The target is an RNA-binding S4 domain-containing protein from Verrucomicrobiota.

Target sequence: MESVRIDKWLWGTRVYKTRSDATEACRGSAIRHNGIIAKPSAKIRIGDNIVARTKALTRTLHVAGLTEKRVGAGLLSDYFEDQTPESEYEAAREKRENAKVFSHKGAGRPTKKDRRDITRLLGE

Starting binder: QLMPEIFEELMAKISEPFFGVMNFFKAIVKEKLEEAERRGDKEGARKAREILREFEKIDDRFNEIMQEIWYAVNSRLQEIEKLLQ

Backbone model:
Amino acid sequence: MESVRIDKWLWGTRVYKTRSDATEACRGSAIRHNGIIAKPSAKIRIGDNIVARTKALTRTLHVAGLTEKRVGAGLLSDYFEDQTPESEYEAAREKRENAKVFSHKGAGRPTKKDRRDITRLLGE
Amino acid sequence: QLMPEIFEELMAKISEPFFGVMNFFKAIVKEKLEEAERRGDKEGARKAREILREFEKIDDRFNEIMQEIWYAVNSRLQEIEKLLQ
Repeated sequence: MESVRIDKWLWGTRVYKTRSDATEACRGSAIRHNGIIAKPSAKIRIGDNIVARTKALTRTLHVAGLTEKRVGAGLLSDYFEDQTPESEYEAAREKRENAKVFSHKGAGRPTKKDRRDITRLLGE
Repeated sequence: QLMPEIFEELMAKISEPFFGVMNFFKAIVKEKLEEAERRGDKEGARKAREILREFEKIDDRFNEIMQEIWYAVNSRLQEIEKLLQ
């Protein structure tokens, strides 16, 4: 196997949950192959660089192996080396923490400010 | 594995305007295709679909050339890495 379609590889390596998600990411210009916006049908090779703008963060992946099938999460290091800058992980973590603070449906208890806002909303 | 980020940024900056203009051309042809289909103009619709296919071939050729350049540069960088080790 010399090359595979990038949309199959993105799904196979669990960058996206479904084939449709991977295809839509390519069509939405969220995927770069060696710097260039990739069509779903773009063929990738071992040694290529993939940048994938996912919902959570922008990932930078160096292709180490090819697959057209979905592989187990424990095998992912056989297929890519994660070269995502640490700052991307930090920014993604801050974004998640900020979303939790402003969400009344979050796992945590309401803050003092949240209780005042809820009271005001209910006609206080 | 030492492809500089600045080179891939250059690849992006070259390709984005190209695809932008190609997408604009394709949008014009797609509008003409829709008009032809509404009129029942089978020959006009067929011609418009052919032109869209030709634009897709141009896009594919452009990408192929850009990837060949990327591979050529990467190969030289690998040779340099070996010489330094």

All structures and binding effects here are computed, and it would take experiments to confirm them.

## Design 1

Q: Ser15, in the binder's first helix, rests against target Ile36. What does S15N do?

A: It is predicted to weaken binding greatly, and no reliable bound arrangement emerges. The larger amide may fit poorly against the hydrophobic isoleucine.

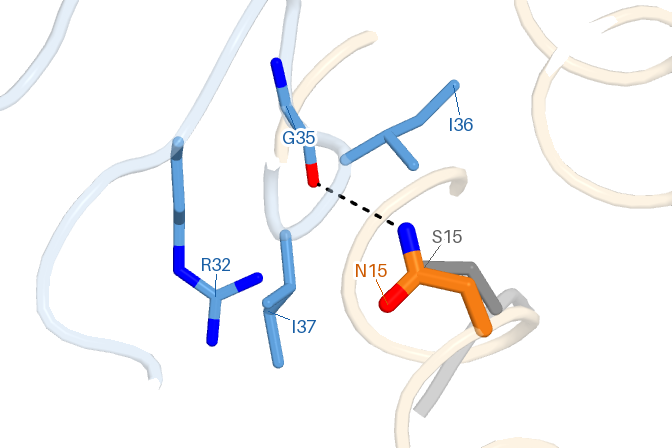
S15N near target Gly35, Ile36 and Ile37, with the old side chain gray, the new one orange and target residues blue. Each close-up shows one of several predicted models, with close polar atoms joined by dashes; the text goes by what most predictions agree on, which may be fewer bonds.

## Design 2

Q: In the binder's second helix, Gln67 hydrogen-bonds to target His33 and Asn34, and Trp70 lies against Asn34. How does Q67N/W70S fare?

A: It badly underperforms in silico, and its placement on the target is uncertain. Shorter side chains may fail to reach these partners, though the two effects cannot be separated.

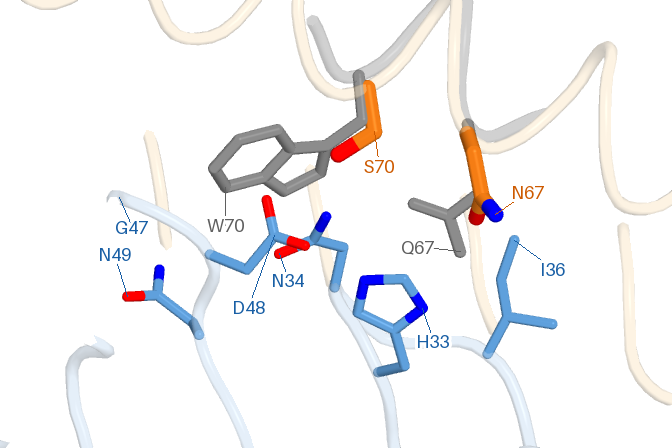
Q67N/W70S laid onto the earlier design's pose, near target His33, Asn34 and Ile36.

## Design 3

Q: Binder Glu16 forms a salt bridge with target Arg32. What follows from E16D?

A: The modelled interaction gets stronger, making this the current lead. Asp16 keeps the bridge, and binder Glu56 gains a backbone hydrogen bond with target Lys39. The shorter acid may hold the arginine with less loss of flexibility.

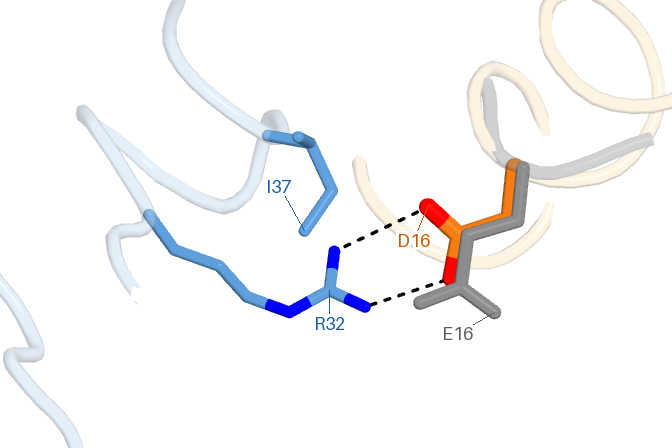
E16D beside target Arg32 and Ile37.

## Design 4

Q: Binder Phe19, in the first helix, leans on target Ile36. Does F19Y matter?

A: Predicted binding is about the same, so the edit is not kept. Tyrosine preserves the ring and its Ile36 contact. Binder Glu56 loses its backbone hydrogen bond at little apparent cost.

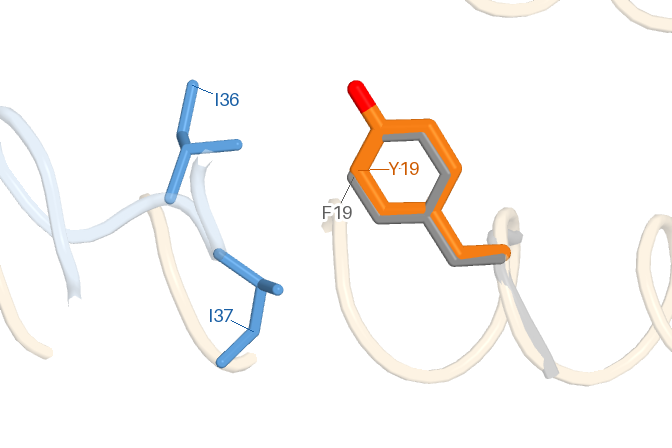
F19Y beside target Ile36 and Ile37.

## Design 5

Q: Binder Met11 covers Gly35 and Ile36 in a target loop. What about M11V?

A: The modelled interaction gets weaker. Valine touches both residues, so the contacts offer little explanation. Its short, branched side chain may fit less snugly, and it is less suited to a helix.

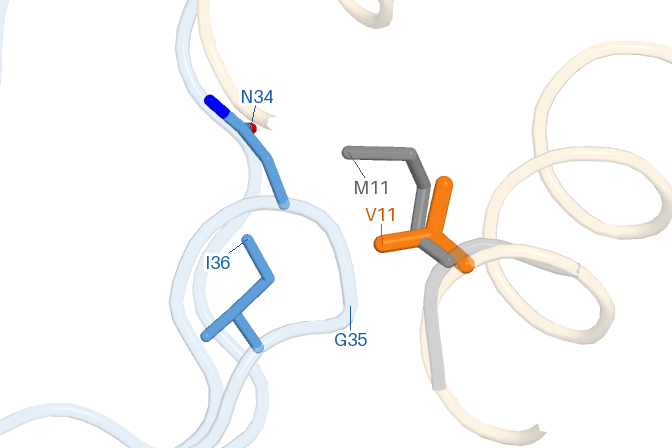
M11V beside target Asn34, Gly35 and Ile36.

## Design 6

Q: Tyr71, in the binder's second helix, lies against target Arg45 and Asp48 and hydrogen-bonds to the latter. What happens with Y71E?

A: The edit is predicted to destabilize the complex. Glutamate only grazes Arg45 and loses Asp48, whose negative charge probably makes another acid unwelcome.

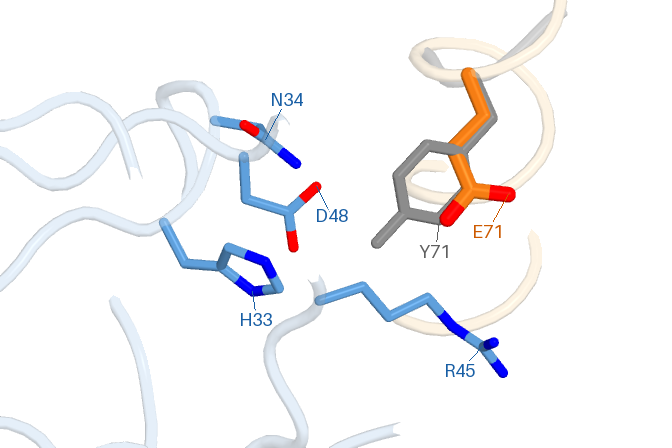
Y71E near target Arg45 and Asp48.

## Design 7

Q: Binder Glu56, in the second helix, holds target Lys39 through a salt bridge and a backbone hydrogen bond. What does E56K do?

A: It underperforms in silico. Lys56 makes no lasting target contact, as one might expect when an attractive charge pair becomes two positive charges.

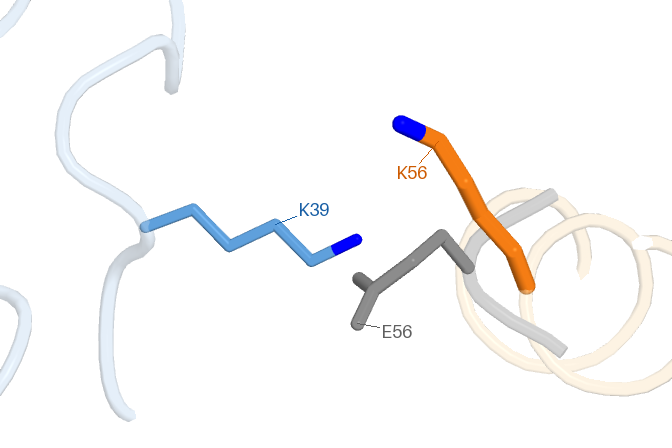
E56K near target Lys39.

## Design 8

Q: Binder Met66 touches target Ile36, while its neighbour Gln67 bonds to target His33 and Asn34. How does M66K/Q67H compare?

A: Binding is predicted to weaken sharply, with no dependable docked structure. A charge beside Ile36 and disrupted hydrogen bonds could each contribute.

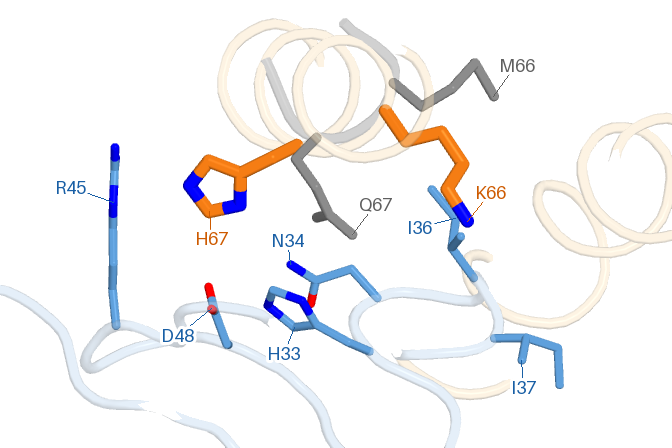
M66K/Q67H laid onto the earlier design's pose, near target His33, Asn34 and Ile36.

## Design 9

Q: The ring of binder Phe19 meets target Ile36. What is the effect of F19A?

A: The modelled interaction gets weaker. Alanine has no stable contact with the target, suggesting that the ring supplies useful hydrophobic cover.

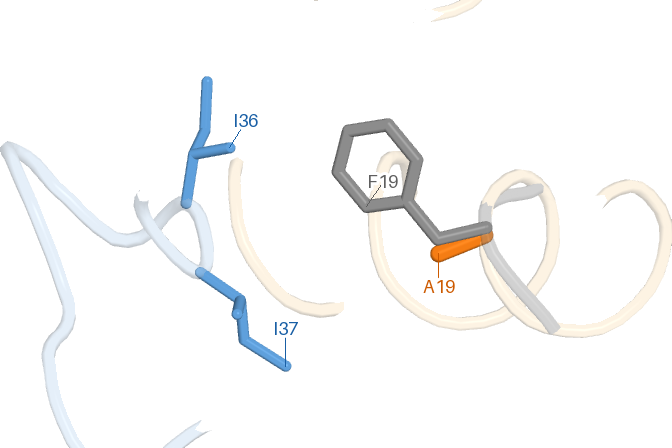
F19A near target Ile36 and Ile37.

## Design 10

Q: Binder Asp16 pairs with target Arg32, and binder Glu56 with target Lys39. What comes of D16E/E56Y?

A: The pair is predicted to destabilize the complex severely. Glu16 still bridges to Arg32, but Tyr56 finds no regular partner. Undoing the earlier gain at position 16 and losing a charge pair probably add up.

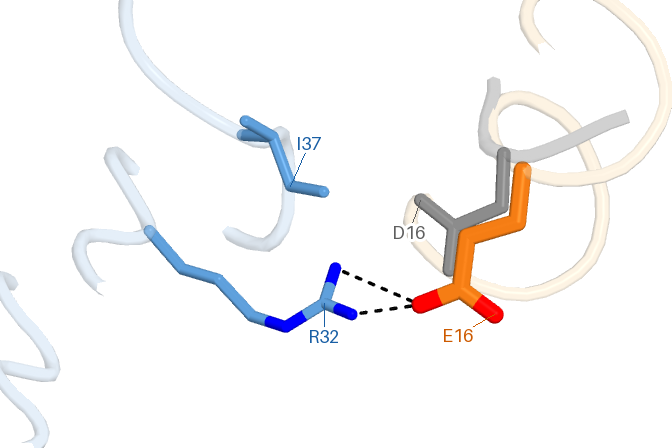
The D16E edit beside target Arg32 and Ile37.

## Design 11

Q: With binder Phe19 resting on target Ile36, how does F19L perform?

A: It underperforms the current lead in silico. Leucine only brushes target Ile36 and Ile37. Hydrophobicity alone seems insufficient, and an aromatic ring's reach and shape probably matter.

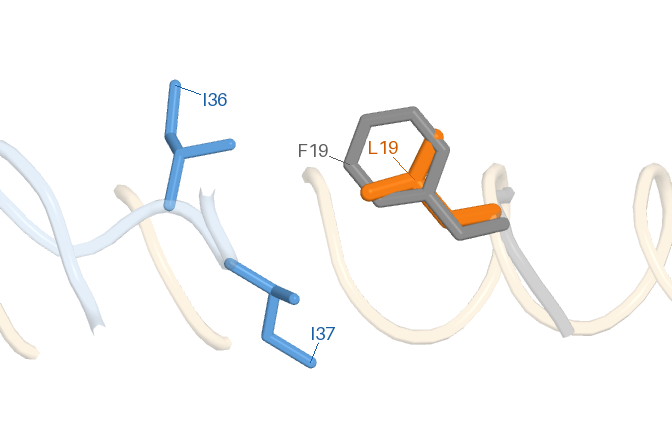
F19L near target Ile36 and Ile37.

## Design 12

Q: Binder Met66 contacts target Ile36, and binder Tyr71 contacts target Arg45 and Asp48. What does M66L/Y71R bring?

A: The modelled interaction is essentially unchanged, and the current lead stays. Leu66 keeps the Ile36 contact. Arg71 forms a salt bridge with Asp48 but lies against the like-charged Arg45, so attraction and repulsion may cancel.

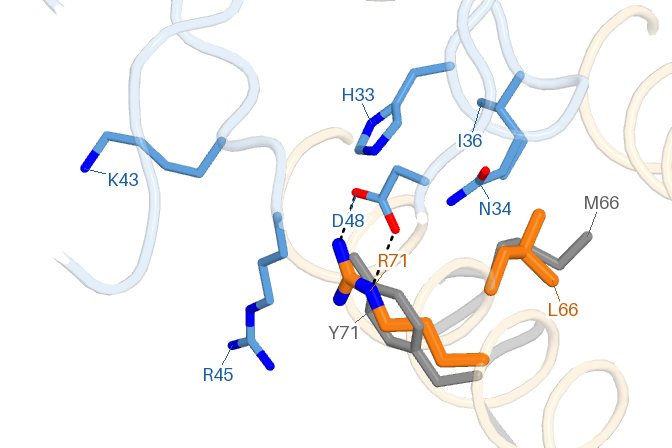
M66L/Y71R near target Ile36, Arg45 and Asp48.

## Design 13

Q: In the binder's first helix, Glu8 touches target Asn34 and hydrogen-bonds to target Asn49, while Asn23 has no consistent target contact. What about E8N/N23S?

A: It outperforms in silico and becomes the current lead, carrying E16D with it. Asn8 only skims target Asn34, Gly35 and Asn49, and Ser23 stays out of steady contact. The contacts do not explain the gain, and neither edit can be credited alone.

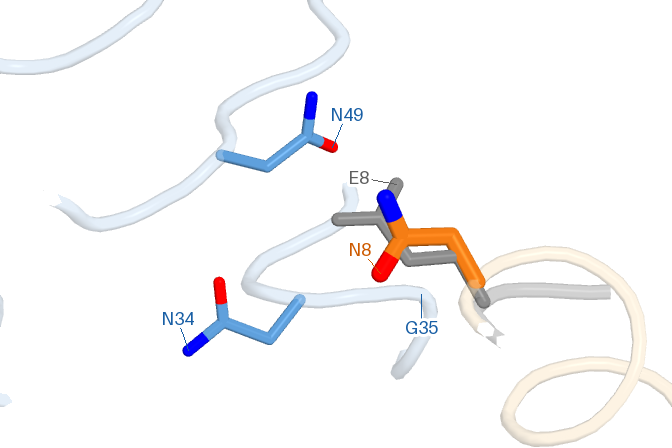
The E8N edit near target Asn34, Gly35 and Asn49.

## Design 14

Q: In the binder's first helix, Ala12 lightly touches target Arg32 and Gly35, and Phe19 meets target Ile36. What follows from A12L/F19M?

A: The modelled interaction gets much weaker. Leu12 presses on Arg32 and makes a backbone hydrogen bond with Gly35, while Met19 loses steady contact. Crowding at position 12 and loss of the ring are both plausible causes.

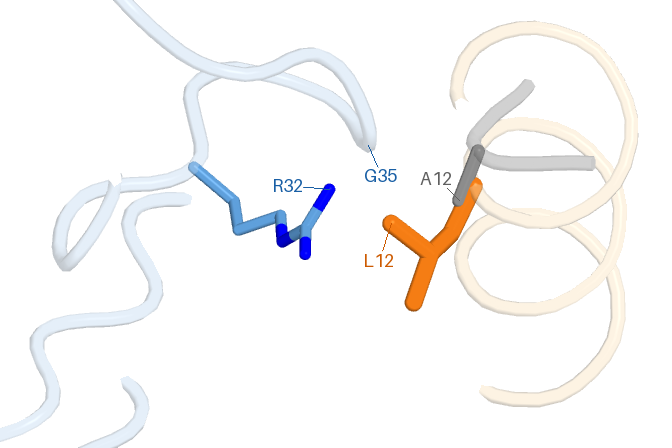
The A12L edit beside target Arg32 and Gly35.

## Design 15

Q: Binder Gln67 hydrogen-bonds to target Asn34 and to both the side chain and backbone of target His33. What does Q67I do?

A: It is predicted to weaken binding. Isoleucine touches His33 and Ile36, but its side chain cannot hydrogen-bond. Binder Ser15 and Phe19 also lose contact with Ile36, suggesting that the glutamine helps set the binder's position.

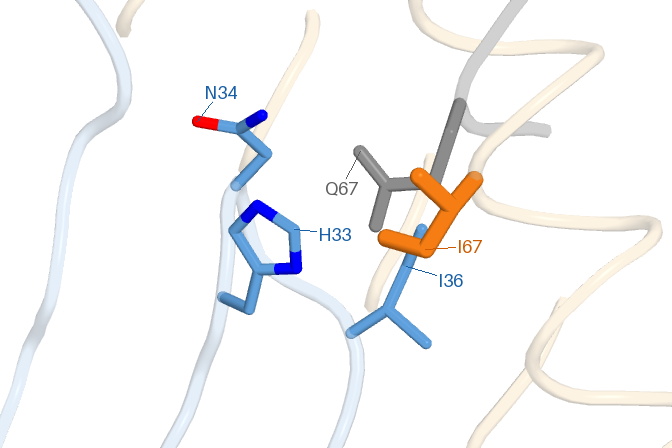
Q67I beside target His33, Asn34 and Ile36.

## Design 16

Q: Binder Met11 covers target Gly35 and Ile36, and binder Asp16 bridges to target Arg32. How does M11F/D16N fare?

A: The prediction is a far less stable complex. Phe11 keeps only Ile36, and neutral Asn16 reduces the salt bridge to a hydrogen bond. Poorer fit and lost charge may both be responsible.

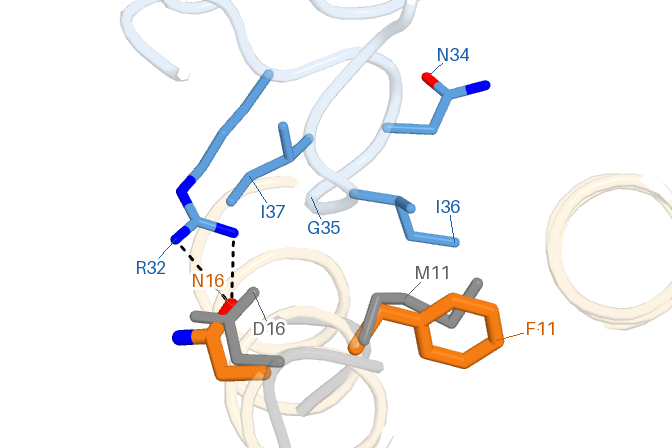
M11F/D16N near target Arg32, Gly35 and Ile36.

## Design 17

Q: Binder Asn8 skims target Asn34, Gly35 and Asn49, and binder Gln67 bonds to target His33 and Asn34. What happens with N8E/Q67H?

A: This design underperforms in silico. Glu8 regains its Asn49 hydrogen bond, while His67 touches His33, Asn34 and Ile36 without hydrogen bonding. Losing glutamine's bonds is a likely cost, though the reversal at position 8 may contribute.

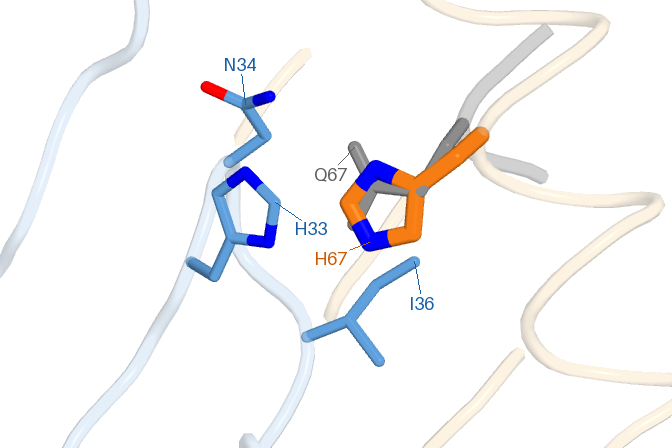
The Q67H edit beside target His33, Asn34 and Ile36.

## Design 18

Q: Binder Ala12 makes only slight contact with target Arg32 and Gly35. Does A12T matter?

A: Predicted binding holds about level, and the edit is not kept. Threonine rests on Arg32 and hydrogen-bonds to the Gly35 backbone, perhaps just repaying the cost of a branched residue in a helix.

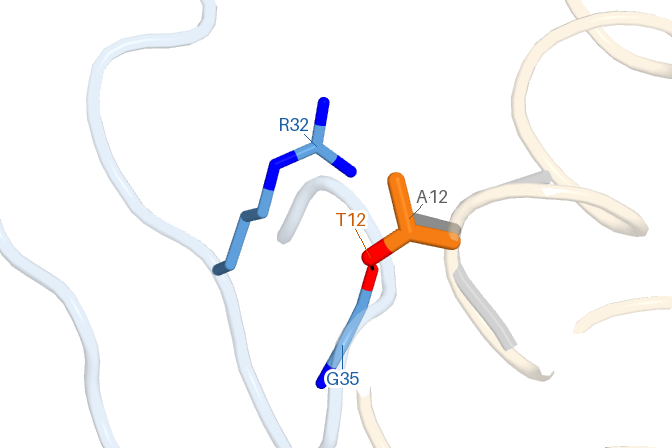
A12T beside target Arg32 and Gly35.

## Design 19

Q: Binder Ala12 again sits at the edge of target Arg32 and Gly35. What does A12L do by itself?

A: It is predicted to weaken binding greatly. Leucine pushes against Arg32, and the site probably has room for threonine but little more. This edit could account for much of the loss in design 14.

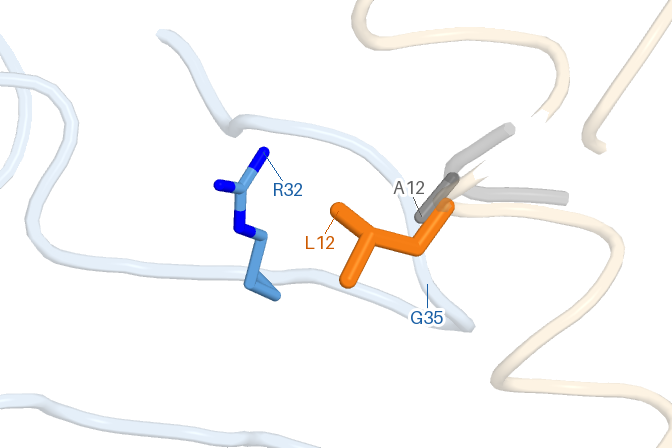
A12L beside target Arg32 and Gly35.

## What the target wants

The best design overall is design 13, which carries E8N/E16D/N23S and far outperforms the starting binder in silico.

Final binder: QLMPEIFNELMAKISDPFFGVMSFFKAIVKEKLEEAERRGDKEGARKAREILREFEKIDDRFNEIMQEIWYAVNSRLQEIEKLLQ

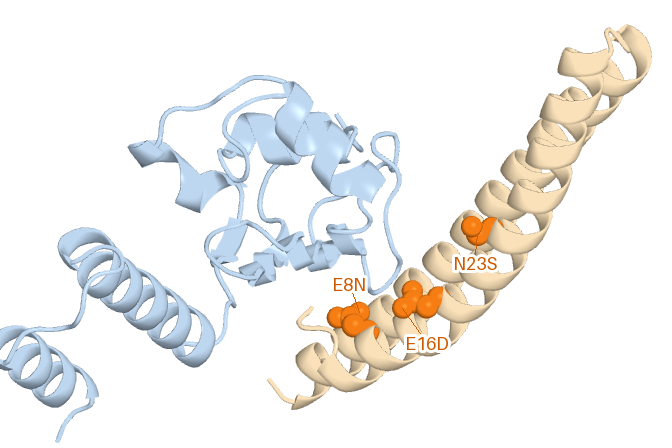
The final complex, with the target pale blue, the binder pale orange and side chains that differ from the start as orange spheres.

The predictions favor close cover of target Ile36 by the binder's Met11, a small Ser15, an aromatic ring at 19 and a hydrophobic residue at 66. Beside this patch, binder Gln67 supplies hydrogen bonds to target His33 and Asn34, and binder Trp70, never varied alone, lies against Asn34.

Around that centre, the predictions favor acids facing the target's positive charges: binder Asp16, in preference to glutamate, for Arg32, and binder Glu56, joined by the untested Asp60, for Lys39. Binder Tyr71 suits the mixed charges of target Arg45 and Asp48. Binder Asn8 and Ser23 are favored as a pair, for unclear reasons.

The changes to avoid, by these predictions, are bulk at binder position 12, asparagine at 15, valine at 11, loss of the ring at 19, a positive charge at 56, an acid at 71 and loss of the hydrogen bonds at 67.